Nanobody Edits Against Archaeal uL29

The target is the large ribosomal subunit protein uL29 from Archaea, and the binder is a nanobody.

Target sequence: MAALKTADIRNMSVEERNQKLKELRDELMHERGVSAMGGAPSSPGAIRALRLNIARILTVQKEEEEI
Starting nanobody, the first running best: QVQLVESGGGSVQAGGSLRLSCVASGDLSNYDLVGWFRQAPGKEREGVAALVTSSGATYYADSVKGRFTVSLDNAKNTVYLQMNSLKPEDTALYYCAALTDLLGDPDGLPDEYYWGQGTQVTVSA

The predicted pose of the binder on its target:
Amino acid sequence: MAALKTADIRNMSVEERNQKLKELRDELMHERGVSAMGGAPSSPGAIRALRLNIARILTVQKEEEEI
Amino acid sequence: QVQLVESGGGSVQAGGSLRLSCVASGDLSNYDLVGWFRQAPGKEREGVAALVTSSGATYYADSVKGRFTVSLDNAKNTVYLQMNSLKPEDTALYYCAALTDLLGDPDGLPDEYYWGQGTQVTVSA
Repeated sequence: MAALKTADIRNMSVEERNQKLKELRDELMHERGVSAMGGAPSSPGAIRALRLNIARILTVQKEEEEI
Repeated sequence: QVQLVESGGGSVQAGGSLRLSCVASGDLSNYDLVGWFRQAPGKEREGVAALVTSSGATYYADSVKGRFTVSLDNAKNTVYLQMNSLKPEDTALYYCAALTDLLGDPDGLPDEYYWGQGTQVTVSA
């Protein structure tokens, strides 16, 4: 998956960031479950890319004092 | 830190059933994924069944789908593996596992699996 840009994340509302975070966490847990069973990832490096995008959202949420 | 203790292994004839239990010292609901792996002698450890604690979604290796069921009892802090229609190729040391994903590190810190000691399952032809 493509890296989210920090500027795009900053332009999201509080609700949009929380919804995106939930979507990414759900996707991450799906990839983890598939990987644990020996399955192929949806794309190369999918777990790392999801973790990085989640981290980017959390960073903005911290900057905005949402969390 | 969680400690995982497996039980319920043993010897059974092909077509038989066993139920494995894994009791945790810590609250399993604090982990993202819980489940079972197995390792036969001379083979790499492989995933058998896993459960996402937040959603209850389950994942199974193709070789066990329809025969094995993973479940979590939060009140007993115990993960189970019901194994039906057992085959000789299911013979292995079965490990309980829990995974937490401590997010926020773009440097890719390793994921942390916590493992039990294993319980032996032997299926005779």

Every effect described here rests on how a structure prediction model rates the interface, so structures and outcomes alike are computed, not measured. Residues are numbered sequentially along each chain.

1. What happens when A50→K/V52→I changes two positions in CDR2 of the starting nanobody? The variant is predicted to bind far worse, so the start remains the running best. Before the edits, the binder's A50 only grazes the target's M37, while V52 rests against the target's M29. Afterwards the model finds no placement it trusts, so the new contacts can't be read. Lysine's charge may suit the nonpolar M37 poorly, but the two edits aren't separated.

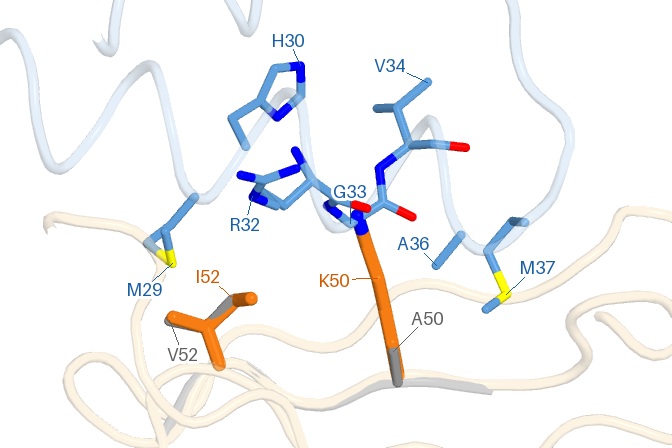
Close-up of A50→K/V52→I, laid onto the earlier design's pose, with the old side chains gray, the new ones orange and target residues including M29 and M37 blue. In every panel, a dashed line is a polar contact in that particular model; the description keeps to bonds found in a majority of the models.

2. How does the running best respond to A50→M/G104→W/D105→Y/G108→W, one edit in CDR2 and three in CDR3? It is predicted to bind worse, and the running best stays. M50 does gain a real contact with the target's M37, as expected of a larger nonpolar side chain. The three new aromatics bring little: W104 only skims the target's L58, and Y105 and W108 have no steady contact, like the residues they replace. Bulk that finds no partner may be a cost, though the contacts don't show which edit hurts.

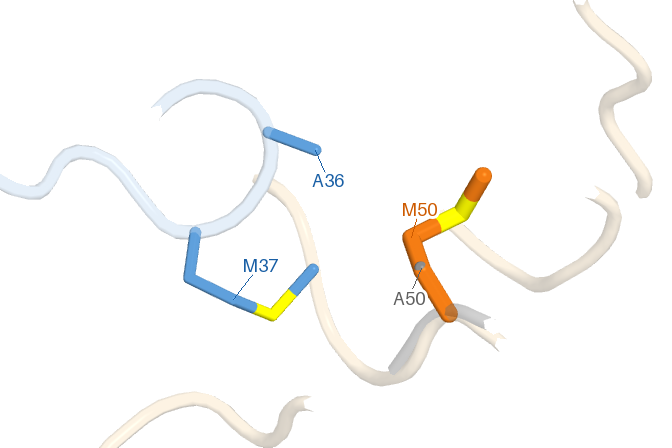
Close-up of A50→M, with the target's A36 and M37 drawn.

3. Does L99→E/L102→Y, both in CDR3, help or hurt? The pair is predicted to bind far worse and is not carried forward. In the running best, L99 lies against the target's R32 and L102 lightly meets R51. With the edits, the predicted pose is no longer dependable. Opposite charges attract, so E99 near R32 might look promising; the contacts don't explain why the pair fails.

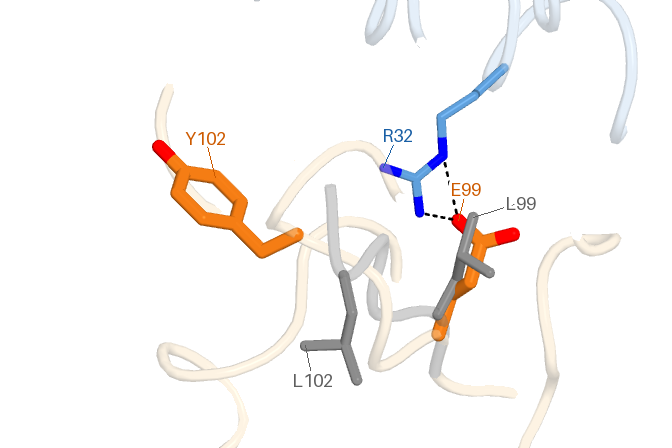
Close-up of L99→E/L102→Y, with the target's R32 drawn.

4. What if CDR2 and CDR3 each receive a nonpolar side chain or a ring, through Y59→I/G104→F? This variant is predicted to bind worse, and the running best holds. Y59 hydrogen-bonds to the target's H30 and covers H30, G33 and V34. I59 still covers those three and adds M37, while F104 gains contact with I54 and L58. What disappears is the hydrogen bond, which isoleucine's side chain cannot make. That loss may outweigh the added nonpolar contact.

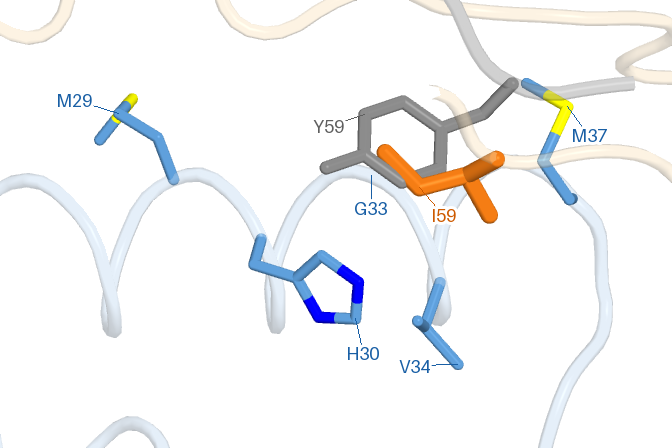
Close-up of Y59→I, with the target's M29, H30, G33, V34 and M37 drawn.

5. Near the end of CDR3, what does D111→G/Y113→W do? It is predicted to bind better and becomes the new running best. This comes despite a loss: D111 forms a salt bridge with the target's R32, and G111 merely brushes that residue. Meanwhile W113 settles against the target's A36, which Y113 hardly reaches. Tryptophan's larger aromatic surface may more than repay the lost charge pair, but the edits came together and neither can take the credit.

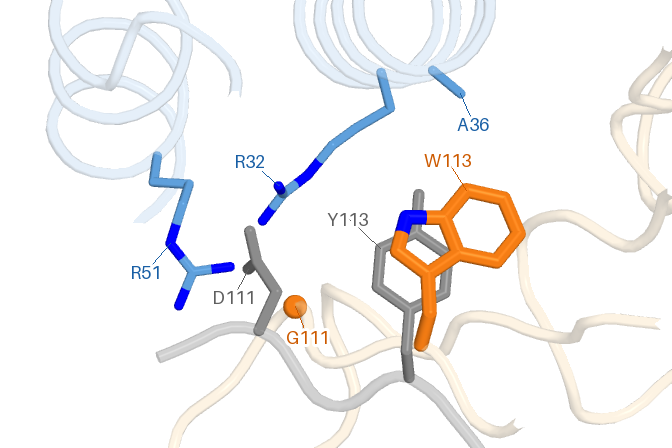
Close-up of D111→G/Y113→W, with the target's R32, A36 and R51 drawn.

6. Can the new running best take Y59→D/P110→Y, in CDR2 and CDR3? The variant is predicted to bind far worse and is dropped. Y59 still has its hydrogen bond to the target's H30 and its cover over H30, G33 and V34, and P110 sits against R51. The edited pair leaves no reliable pose to compare. Aspartate is small and charged, so it probably can't replace the broad contact of tyrosine's ring, though Y110 may share the blame.

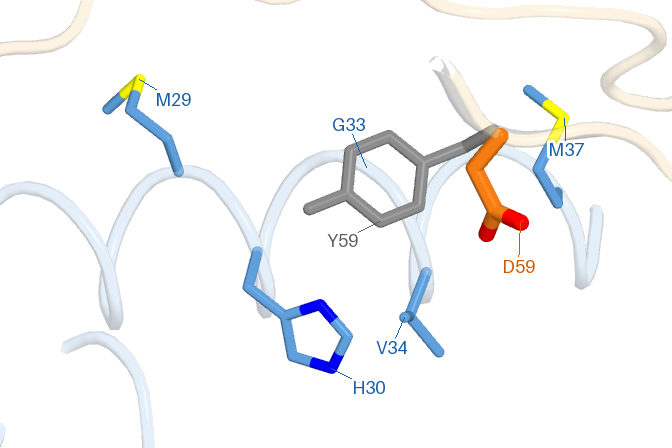
Close-up of Y59→D, laid onto the earlier design's pose, with the target's M29, H30, G33, V34 and M37 drawn.

7. Would Y59→L/D101→P, again spanning CDR2 and CDR3, be tolerated? It is predicted to bind far worse, leaving the running best in place. Leucine is nonpolar like much of tyrosine's ring, but its side chain can't hydrogen-bond to the target's H30. D101 makes salt bridges with the target's R32 and R51, and uncharged proline can make neither. Losing those polar links is a plausible reason for the damage, although the model offers no trustworthy pose in which to check it.

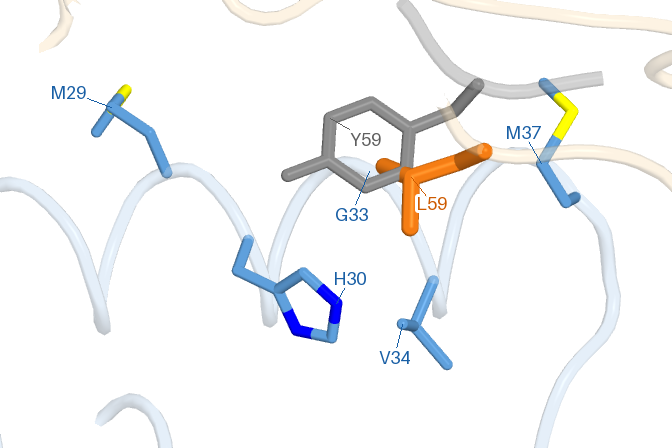
Close-up of Y59→L, with the target's M29, H30, G33, V34 and M37 drawn.

8. What is the combined effect of Y31→F in CDR1 and D101→E/L109→G/P110→G in CDR3? Together they are predicted to bind better, and this variant becomes the running best. E101 keeps both salt bridges, to the target's R32 and R51, and also reaches L28 and M29. F31, like Y31, has no steady contact. G109 gains a faint touch on R51, while G110 gives up proline's fuller contact there and lightly meets R32 and R51. Glutamate's longer chain may help it serve charged and nonpolar neighbors at once, but the other edits could contribute too.

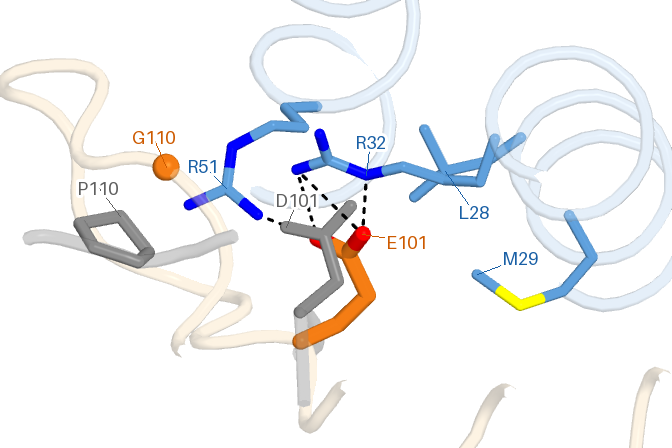
Close-up of D101→E/P110→G, with the target's L28, M29, R32 and R51 drawn.

9. How does Y59→E/W113→I, in CDR2 and CDR3, compare with the running best? It is predicted to bind far worse and is set aside. W113 now has only slight contact with the target's A36, so Y59, with its hydrogen bond to H30 and its cover over H30, G33 and V34, is the more engaged of the two. No dependable pose survives the edits. Glutamate puts a negative charge where an aromatic ring met a partly nonpolar patch, a likely poor match, but the pair isn't separated.

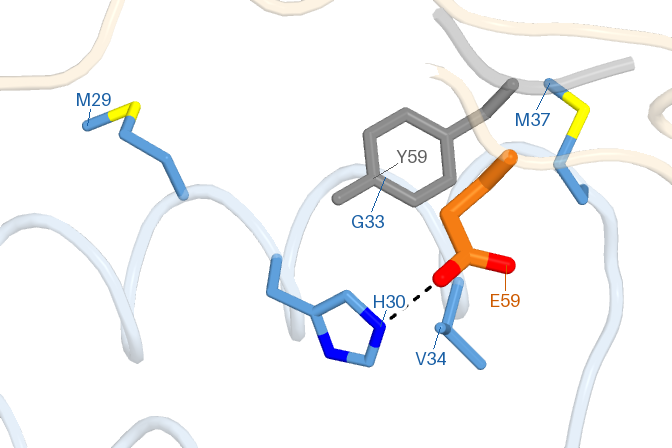
Close-up of Y59→E, with the target's M29, H30, G33, V34 and M37 drawn.

10. What follows from D32→N in CDR1 and G110→I in CDR3? The variant is predicted to bind worse, and the running best is kept. The contacts hardly suggest it: N32 stays against the target's M29 just as D32 does, and I110 gains a hydrogen bond from its backbone to R32 where G110 had only light contact. The loss therefore remains unexplained.

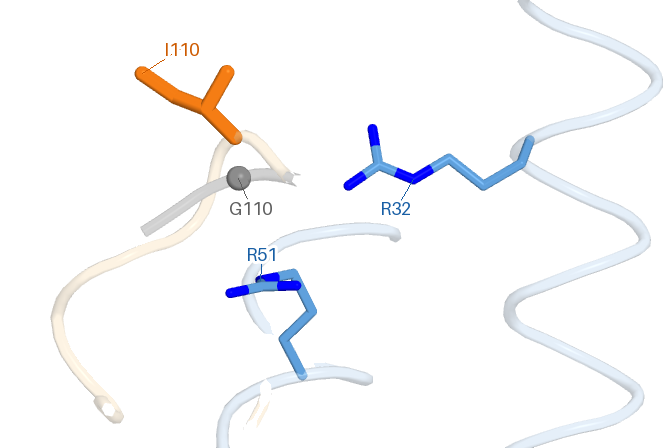
Close-up of G110→I, with the target's R32 and R51 drawn.

11. Does the running best accept L33→P/Y59→R, in CDR1 and CDR2? It is predicted to bind far worse, so nothing carries forward. L33 lightly meets the target's R32, G33 and A36, and Y59 holds its usual place at H30, G33 and V34. After the edits the placement can't be trusted. R59 adds positive charge to a target surface that already carries R32 nearby, so repulsion is possible; P33 may also disturb its loop.

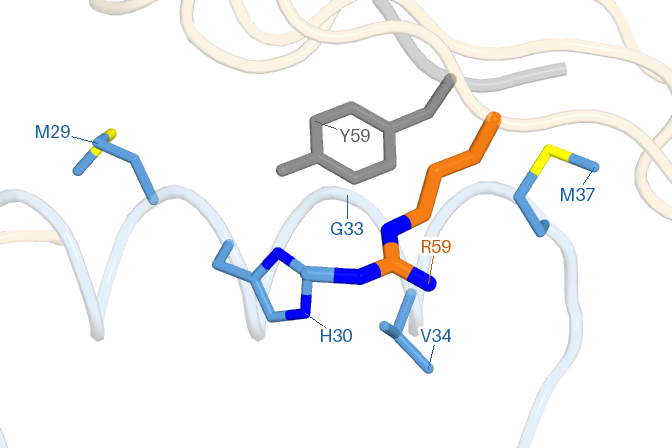
Close-up of Y59→R, with the target's M29, H30, G33, V34 and M37 drawn.

12. What does T100→N/G104→D do within CDR3? The pair is predicted to bind better and becomes the running best. N100 has no steady contact, as T100 had none. D104 trades G104's faint touches on the target's A55 and L58 for one on K62, whose positive charge may favor it. Elsewhere, E101 gains contact with R32 and a backbone hydrogen bond to R51, and L103 reaches L28, while L102 loses its own backbone hydrogen bond to R51. Which edit drives the gain is unknown.

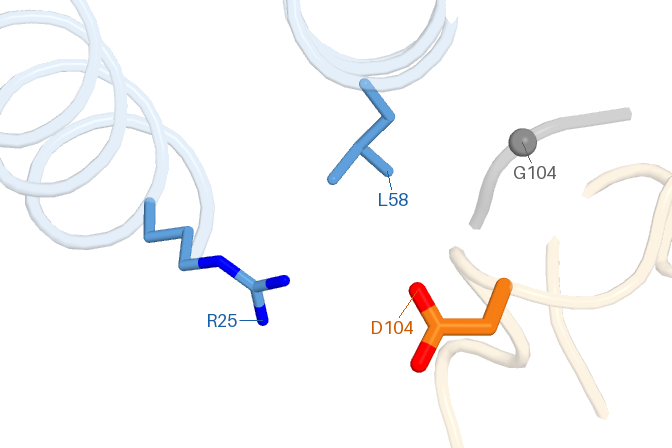
Close-up of G104→D, with the old binder laid onto the new pose and the target's R25 and L58 drawn.

13. Is a different ring acceptable in CDR2 when Y59→H is joined by D104→Y in CDR3? This variant is predicted to bind worse, and the running best stands. H59 keeps contact with the target's H30 and G33 but loses V34 and the hydrogen bond to H30. Y104 gains contact with L58, while the unedited L33 lets go of R32. Histidine's smaller ring probably covers less than tyrosine's, and the new contact at L58 doesn't make up the difference.

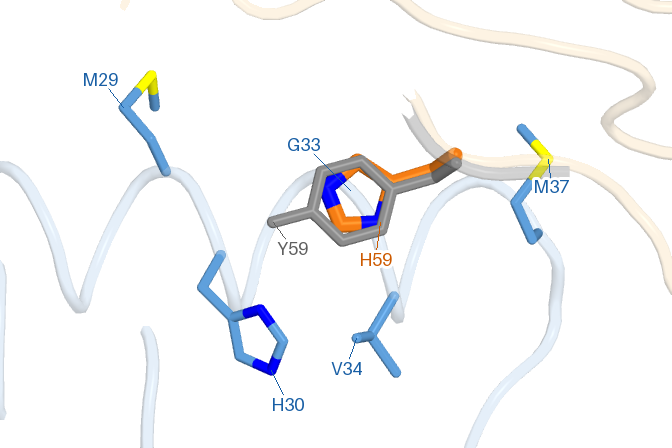
Close-up of Y59→H, with the target's M29, H30, G33, V34 and M37 drawn.

14. What becomes of the running best under V52→N in CDR2 with L99→R/E101→A/G109→M in CDR3? It is predicted to bind far worse and is rejected. Four contact positions change at once: V52 at the target's M29, L99 at R32, E101 with its salt bridges to R32 and R51, and G109 with a backbone hydrogen bond to R51. Alanine can't form a salt bridge, and R99 brings positive charge toward R32, so lost attraction and added repulsion are both plausible. No reliable pose remains to weigh them.

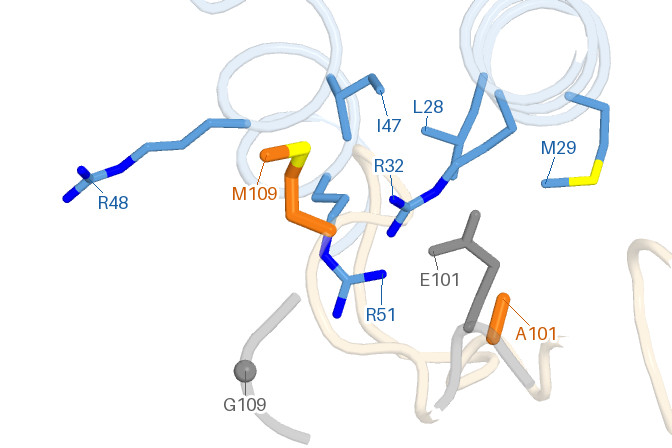
Close-up of E101→A/G109→M, laid onto the earlier design's pose, with target residues including L28, M29, R32 and R51 drawn.

15. Can a large ring offset a trimmed neighbor in CDR3, as in L99→A/G110→W? The variant is predicted to bind far worse, and the running best is unchanged. Here the pose stays readable. A99 only grazes the target's R32, as its shorter side chain would suggest. W110 lies against R51 but loses G110's backbone hydrogen bond to R32, which G111 picks up instead. E101 also loses its backbone hydrogen bond to R51, and L103 its contacts with L28 and R51. The new ring seems not to repay this wider loosening.

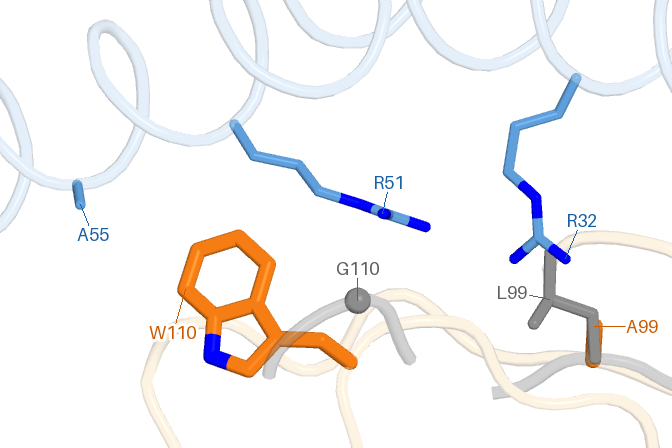
Close-up of L99→A/G110→W, with the target's R32, R51 and A55 drawn.

16. What difference does D104→N/G110→D make in CDR3? Almost none: it is predicted to bind about as well as the running best, which is retained. N104 touches the target's R25, L58 and K62 lightly, where D104 meets only K62. D110 keeps the backbone hydrogen bond to R32 that G110 makes. A full charge at 104 may therefore not be essential, though D110 could be masking a small cost.

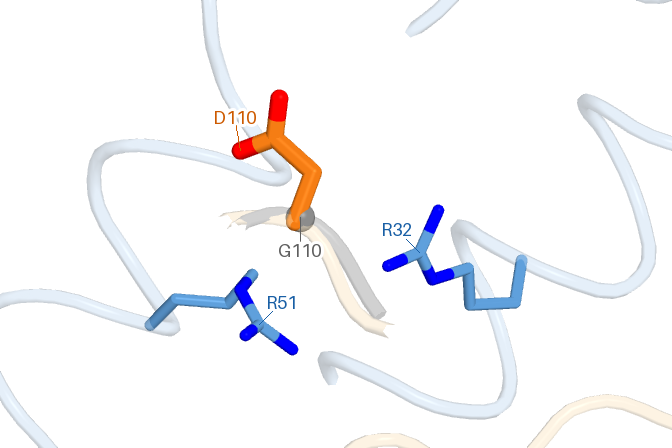
Close-up of G110→D, with the target's R32 and R51 drawn.

17. And what of Y59→N/L99→V, in CDR2 and CDR3? It is predicted to bind far worse, so the running best stands. Y59 is still bonded to the target's H30 and spread over H30, G33 and V34, with L99 against R32. The edited version has no trustworthy pose. Asparagine is polar but has no ring, so it likely can't supply tyrosine's cover; valine's smaller size at 99 may add to the loss.

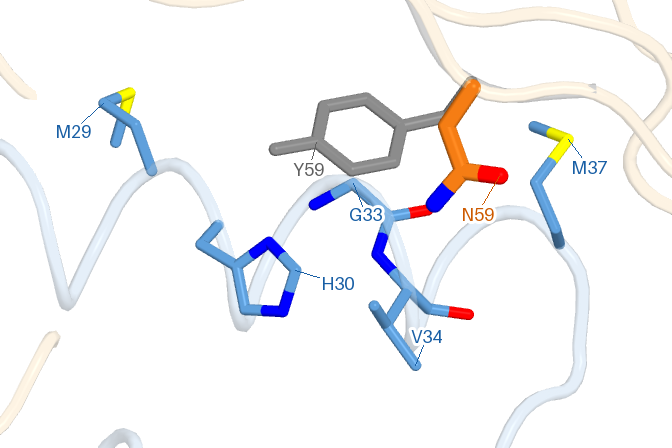
Close-up of Y59→N, laid onto the earlier design's pose, with the target's M29, H30, G33, V34 and M37 drawn.

The overall best is the variant from question 12, which carries the edits adopted in questions 5, 8 and 12. It is predicted to bind far better than the start, with moderate confidence in its interface.

Final nanobody: QVQLVESGGGSVQAGGSLRLSCVASGDLSNFDLVGWFRQAPGKEREGVAALVTSSGATYYADSVKGRFTVSLDNAKNTVYLQMNSLKPEDTALYYCAALNELLDDPDGGGGEWYWGQGTQVTVSA

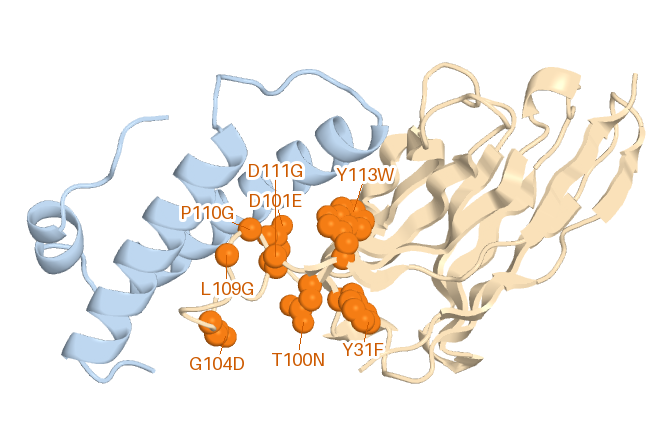
The whole final complex, with the target pale blue, the binder pale orange and the side chains that differ from the start shown as orange spheres.

What this target wants from a binder

The predictions favor a binder that serves two kinds of surface at once: the target's arginines, R32 and R51, and the nonpolar or small residues around them, including L28, M29, G33, V34 and A36.

At binder position 59, they favor tyrosine, which combines a ring with a hydrogen bond to H30. Isoleucine, leucine, histidine, asparagine, aspartate, glutamate and arginine all appear in variants predicted to bind worse or far worse. Each came with another edit, so the case is consistent but not isolated.

Position 101 wants a negative charge for R32 and R51. Glutamate, which also reaches L28 and M29, arrived with a predicted gain; proline and alanine arrived with large predicted losses. Position 99 seems to want leucine against R32, since glutamate, arginine, alanine and valine all came with large losses. Valine at 52, against M29, is also worth keeping, though its evidence is thinner. L103 touches L28, R51 and I54 but was never edited, so its importance is untested.

At 109 and 110, glycines offer backbone hydrogen bonds to R51 and R32. Aspartate at 110 looks tolerable, while isoleucine and tryptophan came with losses. At 104, near K62, small polar residues fare better than large aromatics, again only in combinations. Tryptophan at 113 came with a gain, but its contact with A36 later weakens.

The main things to avoid are replacing Y59, removing the negative charge at 101, shrinking or charging L99, and trusting added bulk for its own sake: several variants gain nonpolar contact and are still predicted to bind worse.